Antibody Fv design against YciE

The target is the ferritin-like metal-binding protein YciE from Paraburkholderia.

Target sequence: MTTHREELLRLLRDAHICGQGSARLLMVLLERHPGRGPCSATVENFLSRTLEHQDMLAGCVARIEENTLMQLPERSDPVELFSPEHSGTKDLSRELAHVRKCLSQEIELYSKIIATAEAGGFFETRFICEGIQSEKSSMVAWLRLHASHREPPGLH

Starting heavy and light chains, each numbered sequentially: VH: EVQLVQSGAEVKKPGDSLKISCKGSGYSFTSSSIGWVRQKPGKGLEWMGIILPALSHIRYSPSSLGQVSISVDKSISTAYLQWSSLKASDTAMYYCARVYFASSPSGPGFSLDYWGQGTLVTVSS VL: QSVLTQPPSVSAAPGQKVTISCSGSNSNIGGYAVSWYQQLPETAPKLLIYENNKRASGIPDRFSGSKSGTSATLGITGLQTGDEADYYCGTEEGNELPLVFGTGTKVTVL

The two are predicted to dock like this:
């Protein structure tokens, strides 16, 4: 049924939706934890990079379809994923773990995109998505390390 | 107007290090890939590799992998080609060029739409 | 690895037509867009043709490109002494290289 082109477009749209979710989670994280110095600067950088990844994905889709994709599908609001009822320290650890989980799911999706783009001969899309995947992998590595340093003290 | 301006000619000895540059202007430097092309004396054009500045993501040709490094400094819109230890066989003209990708249904592929003026590297004892 | 083969040289008198062939395979020309480059003596290459048959900005219509099967052709009509140069085709090499150049063709105006 589907060509590599059709499958690639589907995967790119899915990745765009997932990335919108990751960007929203990073925005909420920054709003809930203002003024945290170097960690805040790093999370701000992650958000900036994620938004650029979204622009690059939209560009890939537009060039494959030969049109402007100003109306890519929007993600549902993920706000319900951050419960308002918990302590700040525990909330941060859970929030970081959730962001890390979402980014890890994106990375798996990028692996499928890269394989499909390679199989279909879409070098530009493959090349861009390899780079995006590498940056997201670095984000996950940082979150894994700094979630340990930011782990709340244990309950008694 | 799009311009790619390369650093000046270099005369080096085997074992020397070298870093040559390519500064882009007249376009969004981070939105286009930069390729490097080598031309040995009296020979044709040979592809060396590509970098996407926005991500610092690189793909080398097999002959260039492990032999040379490609990098960028986005803050000054400049790409680099660098050797840790030059060989006499590295004597060549080196061009940078902006990459145009054809990603349409009519056929994938790319081309090099704007070229730098070249940097002649001469490596001799 | 595949090689894009071009004749080493072609020549003709001013005003005549020359054609330059570029022979490849299904893994390159057969599956990917072809570009053509002109390298005048002692200068950097310049893009002439992209996407098989589209002229780059500022390239006169006496330059034309075409592709059939695993071969591409550059045509130059109304040959001028300023066209003396080396000409290279280029395309992707399947699952290995984003660009492979042809062997090059020297055009001489008699």
């Amino acid at each position: 049924m589907t060509t590599h082109r059709e499958e690639l477009l589907r995967l790119l749209r899915d990745a765009h939706i997932c990335g919108q979710g990751s960007a929203r989670l990073l925005m909420v994280l920054l709003e809930r934890h203002p003024g945290r110095g170097p960690c805040s600067a790093t999370v701000e950088n992650f958000l900036s990079r994620t938004l650029e990844h979204q622009d690059m994905l939209a560009g890939c889709v537009a060039r494959i379809e030969e049109n402007t994709l100003m109306q890519l599908p929007e993600r549902s609001d993920p706000v319900e994923l951050f419960s308002p009822e918990h302590s700040g320290t525990k909330d941060l650890s859970r929030e970081l773990a959730h962001v890390r989980k979402c980014l890890s799911q994106e990375i798996e999706l990028y692996s499928k995109i890269i394989a499909t783009a390679e199989a279909g001969g879409f070098f530009e899309t493959r090349f861009i998505c390899e780079g995006i995947q590498s940056e997201k992998s670095s984000m996950v590595a940082w979150l894994r390390l700094h979630a340990s340093h930011r782990e709340p003290p244990g309950l008694h | 107007e799009v311009q790619l301006v390369q650093s000046g000619a270099e005369v080096k000895k085997p074992g020397d290090s070298l870093k040559i540059s390519c500064k882009g202007s007249g376009y969004s430097f981070t939105s286009s890939s930069i390729g490097w092309v080598r031309q040995k004396p009296g020979k044709g054009l040979e592809w060396m590799g590509i970098i996407l500045p926005a991500l610092s993501h690189i793909r080398y040709s097999p002959s260039s992998l492990g032999q040379v490094s490609i990098s960028v400094d986005k803050s000054i819109s400049t790409a680099y080609l660098q050797w840790s230890s030059l060989k006499a066989s590295d004597t060549a003209m080196y061009y940078c060029a902006r990459v145009y990708f054809a990603s349409s249904p009519s056929g994938p592929g790319f081309s090099l739409d704007y070229w730098g003026q070249g940097t002649l590297v001469t490596v001799s004892s | 690895q595949s090689v894009l083969t071009q004749p080493p040289s072609v020549s003709a008198a001013p005003g005549q037509k020359v054609t330059i062939s570029c022979s490849g395979s299904n893994s390159n020309i057969g599956g990917y867009a072809v570009s053509w480059y002109q390298q005048l003596p002692e200068t950097a290459p310049k893009l002439l043709i992209y996407e098989n048959n589209k002229r780059a900005s500022g390239i006169p219509d006496r330059f034309s490109g075409s592709k059939s099967g695993t071969s591409a052709t550059l045509g130059i009509t109304g040959l001028q002494t300023g066209d003396e140069a080396d000409y290279y085709c280029g395309t992707e090499e399947g699952n290995e290289l984003p660009l492979v150049f042809g062997t090059g063709t020297k055009v001489t105006v008699l």

All structures and binding effects described here come from computation and have not been measured experimentally.

The first mutant combines heavy p.Leu52Ile and p.Arg59Ile, and predicted affinity decreases sharply. In the starting design, heavy Leu52 in CDR-H2 rests against target Phe127 and Ile128, while heavy Arg59 lies against Phe127 and forms a salt bridge with target Glu130. The mutant cannot be placed reliably. Losing the salt bridge or reshaping the hydrophobic contact could each be responsible.

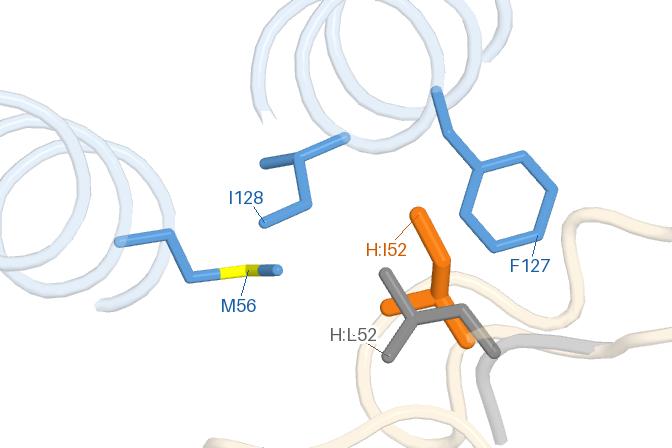
Heavy p.Leu52Ile near target Met56, Phe127 and Ile128, with the old side chain gray, the new one orange and target residues blue. Here and below, any dashes link polar atoms that lie close in one sampled model; the discussion ignores those that don't recur across predictions.

Heavy p.Leu55Phe is expected to reduce affinity greatly. The leucine, also in CDR-H2, nestles among the target's helical residues Met56, Ile128, Gly131, Ile132 and Glu135. With phenylalanine, no dependable binding mode emerges, suggesting that this pocket cannot take a larger, rigid ring.

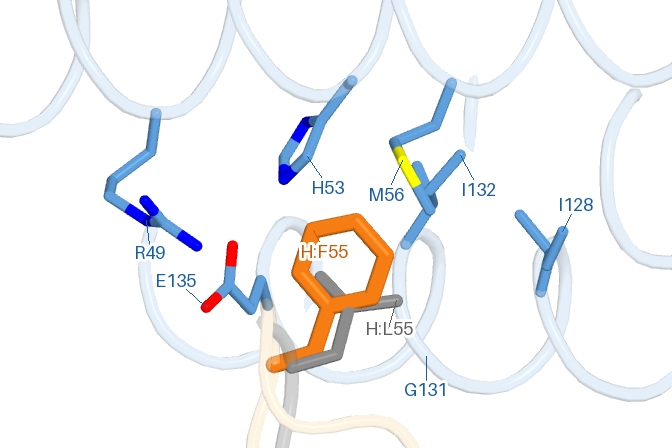
Heavy p.Leu55Phe among target Arg49, His53, Met56, Ile128, Gly131, Ile132 and Glu135.

Together, heavy p.Pro108Gly and light p.Leu97Ile are predicted to improve binding. In CDR-H3, the proline's contact with target Gly121 becomes a hydrogen bond between backbones, plausibly because glycine adds flexibility and an amide hydrogen. Light position 97 makes no lasting contact either way. Elsewhere, heavy Pro105 reaches target Arg5 and heavy Leu52 loses target Ile128. Neither swap is tested alone, and both enter the running best.

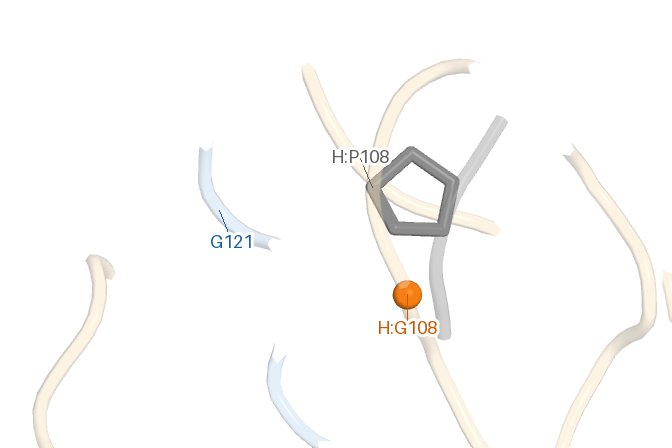
Heavy p.Pro108Gly beside target Gly121.

With heavy p.Ile58Thr, predicted affinity is essentially unchanged. Both side chains only graze target Phe127, so polarity seems to matter little at this CDR-H2 position. The swap is not kept.

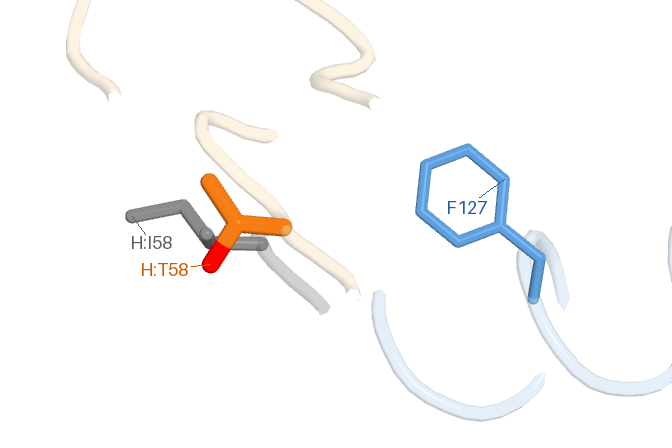
Heavy p.Ile58Thr beside target Phe127.

A mutant carrying heavy p.Phe101Leu and p.Pro105Ser with light p.Gly94Ile and p.Pro98Tyr is predicted to impair binding severely. In the running best, heavy Phe101 meets target Phe123 and Glu124, heavy Pro105 meets target Arg5 and Glu66, and light Pro98 meets Phe123. Light Gly94 has no stable contact. The mutant's placement is uncertain, and disturbing Phe123 from both chains is one possible cause.

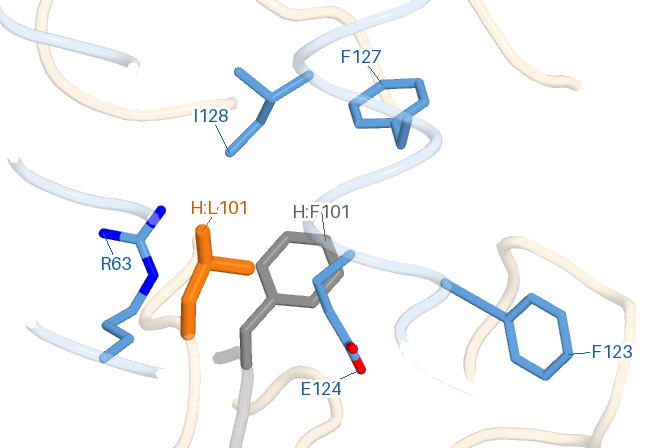
Heavy p.Phe101Leu with target Arg63, Phe123, Glu124, Phe127 and Ile128.

For heavy p.Ile50Thr, predicted affinity decreases. This CDR-H2 residue sits against target Phe127 before and after, but the smaller, polar threonine probably covers the aromatic ring less well.

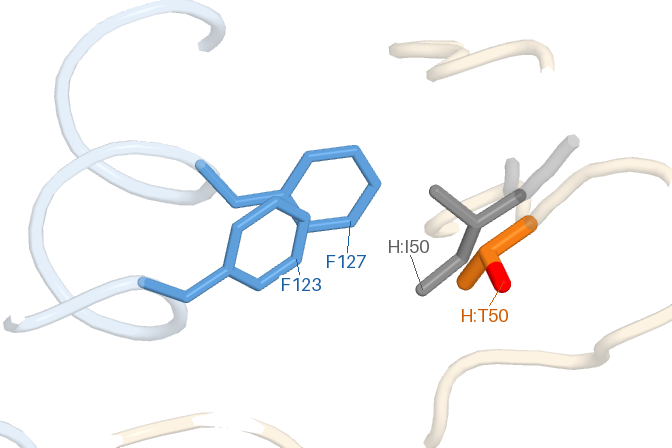
Heavy p.Ile50Thr near target Phe123 and Phe127.

Combining heavy p.Ala54Asp, p.Leu55Asn and p.Pro105Lys with light p.Asn95Trp is expected to reduce affinity substantially. Beforehand, heavy Ala54 hydrogen-bonds through its backbone to target Arg49, heavy Leu55 occupies its pocket and heavy Pro105 touches target Arg5 and Glu66. Light Asn95 in CDR-L3 hydrogen-bonds to the backbone of target Glu118 and, through its own backbone, to target Arg126. No convincing complex results. A polar group in the leucine pocket and a bulky ring replacing light Asn95 are both suspects.

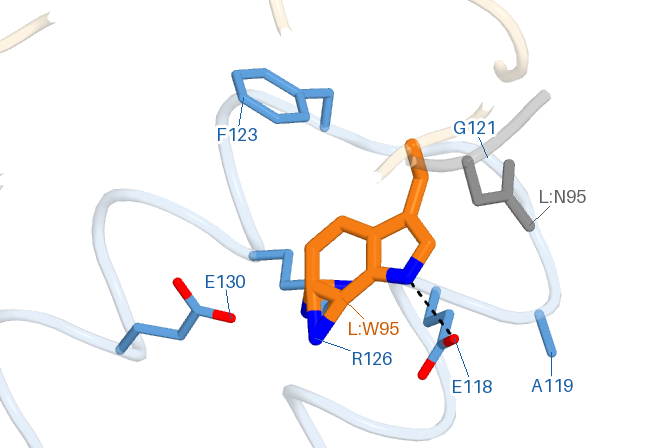
Light p.Asn95Trp with target Glu118, Ala119, Gly121, Phe123, Arg126 and Glu130.

Light p.Glu92Asn is expected to enhance affinity. In the running best, this CDR-L3 glutamate only skims target Gly121 and Phe123, whereas asparagine settles against Phe123. A neutral amide is probably easier to bury beside that ring than a charge. Light Tyr32 gains contact with Phe123, light Ile97 with target Phe127 and heavy Leu52 with target Ile128, although light Pro98 leaves Phe123 and light Asn95 loses its hydrogen bond to target Glu118. This mutant becomes the running best.

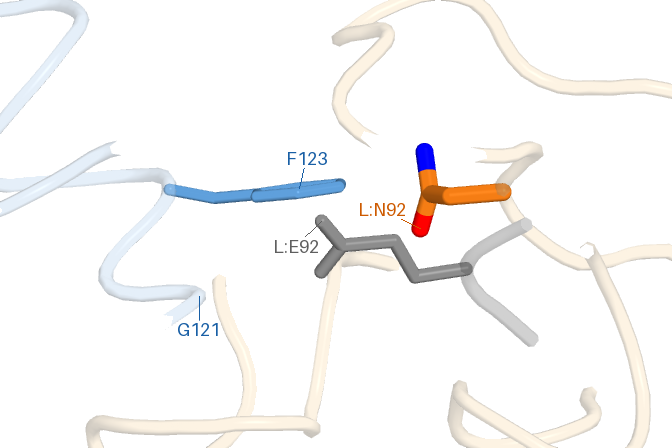
Light p.Glu92Asn beside target Gly121 and Phe123.

Heavy p.His57Arg is predicted to impair binding. The CDR-H2 histidine lies along target Phe127, Glu130 and Gly131 and hydrogen-bonds to Glu130. Arginine covers the same residues, forming a salt bridge with Glu130 and a hydrogen bond to the Phe127 backbone. However, heavy Arg59 loses Phe127 and light Asn92 loses target Phe123, so the longer side chain may gain its bonds at the cost of nearby packing.

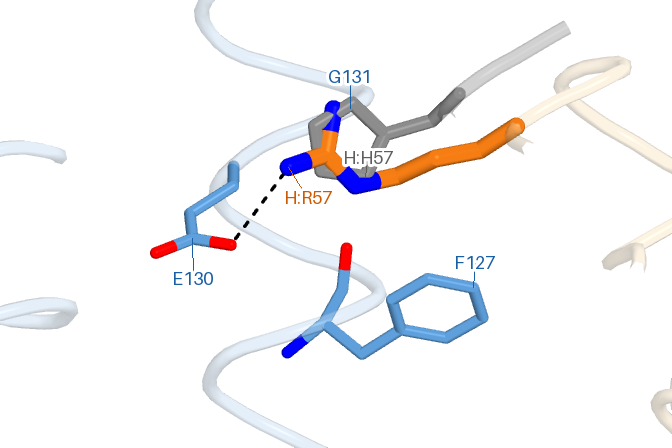
Heavy p.His57Arg with target Phe127, Glu130 and Gly131.

Heavy p.Ser104Asn leaves predicted affinity about level. Neither residue at this CDR-H3 position holds a contact with the target, and the running best stands.

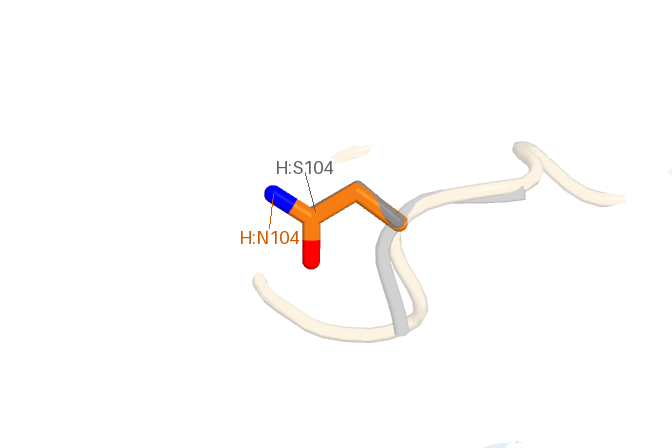
Heavy p.Ser104Asn, with no target residue close enough to draw.

After heavy p.Pro105Ser, predicted affinity hardly moves. The proline, now against target Ile64 and Phe122, gives way to a serine with no persistent contact. Heavy Ser104 picks up Phe122, which may compensate. The swap is not adopted.

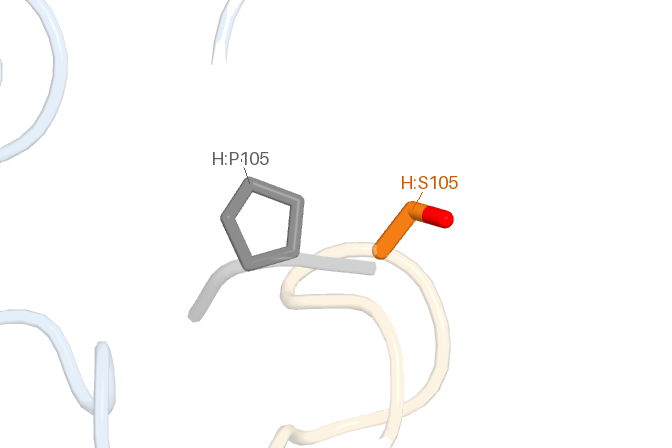
Heavy p.Pro105Ser, with the old binder laid onto the new pose and no target residue close enough to draw.

When heavy p.Leu55Lys, p.Phe101Ala and p.Gly107Asp join light p.Tyr32Trp, predicted affinity decreases steeply. The swaps put a charge at the leucine pocket, alter both heavy Phe101 and light Tyr32 beside target Phe123, and replace a glycine whose backbone hydrogen-bonds to that of target Gly121. No trustworthy pose is found, and any of these could contribute.

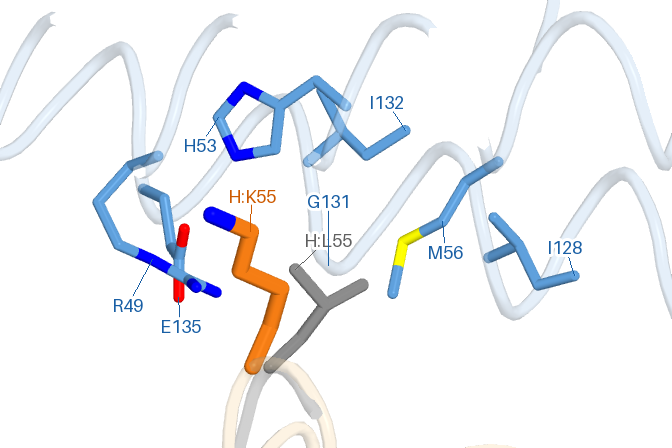
Heavy p.Leu55Lys, laid onto the earlier design's pose, among target Arg49, His53, Met56, Ile128, Gly131, Ile132 and Glu135.

The mutant with heavy p.Leu52Met, p.Ile58Val and p.Gly109Pro plus light p.Asn95Asp is expected to reduce affinity. The methionine and valine preserve the old contacts, while the proline loses glycine's faint touch on target Phe123. Light Asp95 brings a negative charge next to target Glu118, a likely repulsion, though its effect is not isolated. Light Tyr32 and Asn92 also leave Phe123 as light Pro98 returns to it, and heavy Leu55 loses target Ile132.

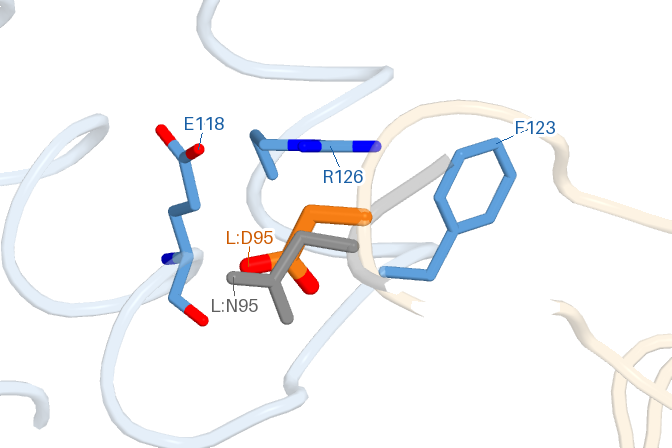
Light p.Asn95Asp with target Glu118, Phe123 and Arg126.

Pairing heavy p.Ser103Ile with p.Ser104Asn makes little difference to predicted affinity. Neither serine engages the target consistently. The isoleucine just brushes target Arg63 and Glu66, and the asparagine again finds no partner. Neither swap is retained.

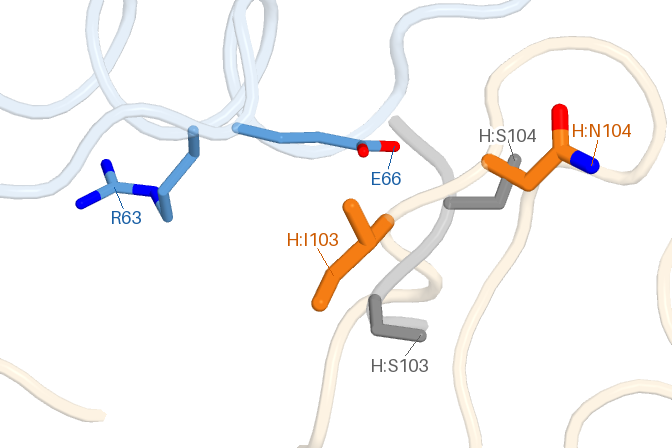
Heavy p.Ser103Ile and p.Ser104Asn near target Arg63 and Glu66.

With heavy p.Ile58Thr, p.Ser104Asn and p.Pro105Ala alongside light p.Tyr32Asn, predicted affinity increases. Heavy Asn104 now hydrogen-bonds to the backbone of target Gly121 and rests against target Phe122. Heavy Ala105 gives up the proline's contacts with target Ile64 and Phe122 and only grazes target Glu66. Heavy Thr58 stays peripheral, and light Asn32 in CDR-L1 keeps the tyrosine's contact with target Phe123. Light Asn95 regains its hydrogen bond to target Glu118, while light Ile97 loses target Phe127. Removing the proline may let heavy Asn104 reach the target, but no single swap can be credited. All four pass into the running best.

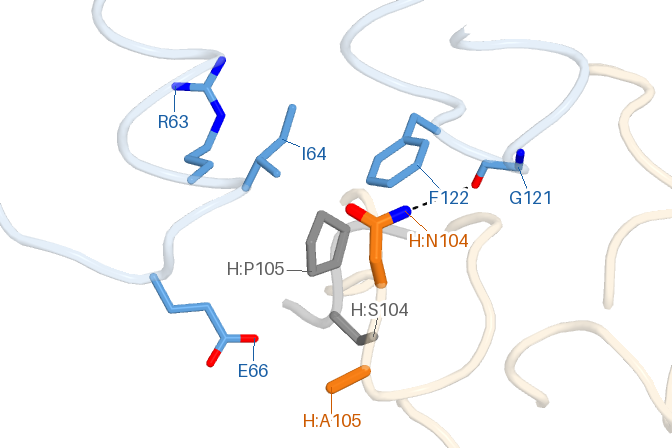
Heavy p.Ser104Asn and p.Pro105Ala with target Arg63, Ile64, Glu66, Gly121 and Phe122.

Heavy p.Gly108Ile is predicted to impair binding. Glycine by now makes only glancing contact with target Gly121 and Phe123, and isoleucine presses against both. Heavy Ala54 gains target Met56 and light Asn95 gains Phe123, but light Asn32 loses Phe123. The extra contact brings no predicted benefit, perhaps because the loop needs glycine's small size and flexibility.

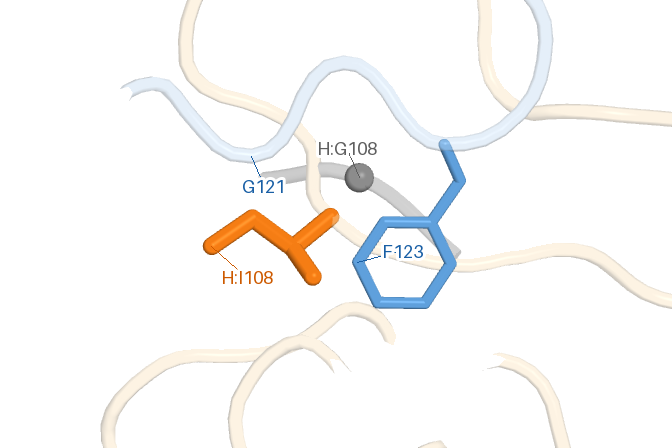
Heavy p.Gly108Ile beside target Gly121 and Phe123.

The overall best design carries heavy p.Ile58Thr, p.Ser104Asn, p.Pro105Ala and p.Pro108Gly with light p.Tyr32Asn, p.Glu92Asn and p.Leu97Ile. It is predicted to bind far better than the starting design, with a confidently modelled interface.

Final sequences: VH: EVQLVQSGAEVKKPGDSLKISCKGSGYSFTSSSIGWVRQKPGKGLEWMGIILPALSHTRYSPSSLGQVSISVDKSISTAYLQWSSLKASDTAMYYCARVYFASNASGGGFSLDYWGQGTLVTVSS VL: QSVLTQPPSVSAAPGQKVTISCSGSNSNIGGNAVSWYQQLPETAPKLLIYENNKRASGIPDRFSGSKSGTSATLGITGLQTGDEADYYCGTNEGNEIPLVFGTGTKVTVL

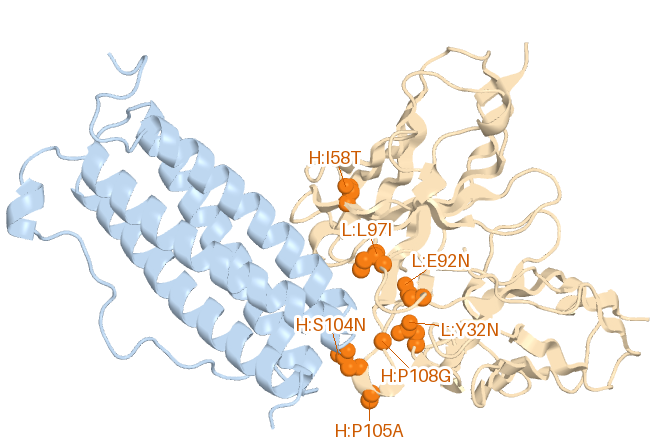
The whole final complex, with the target pale blue, the binder pale orange and side chains that differ from the start as orange spheres.

Against this target, the predictions favor a binder built around its two aromatic residues, Phe123 and Phe127. On the Phe127 side, they favor aliphatic side chains at heavy 50 and 52, leucine at heavy 55 in the pocket by target Met56 and Ile132, and heavy His57 and Arg59 paired with target Glu130. Around Phe123, they favor heavy Phe101 and uncharged light-chain partners, most clearly Asn92. The best design also has heavy Asn104 and light Asn95 bonding to the backbones of target Gly121 and Glu118, respectively, with glycine at heavy 108.

Single swaps argue against threonine at heavy 50, phenylalanine at heavy 55, arginine at heavy 57, isoleucine at heavy 108 and glutamate at light 92. Combined mutants suggest, less firmly, avoiding polar or charged residues at heavy 55, smaller ones at heavy 101 and a negative charge at light 95.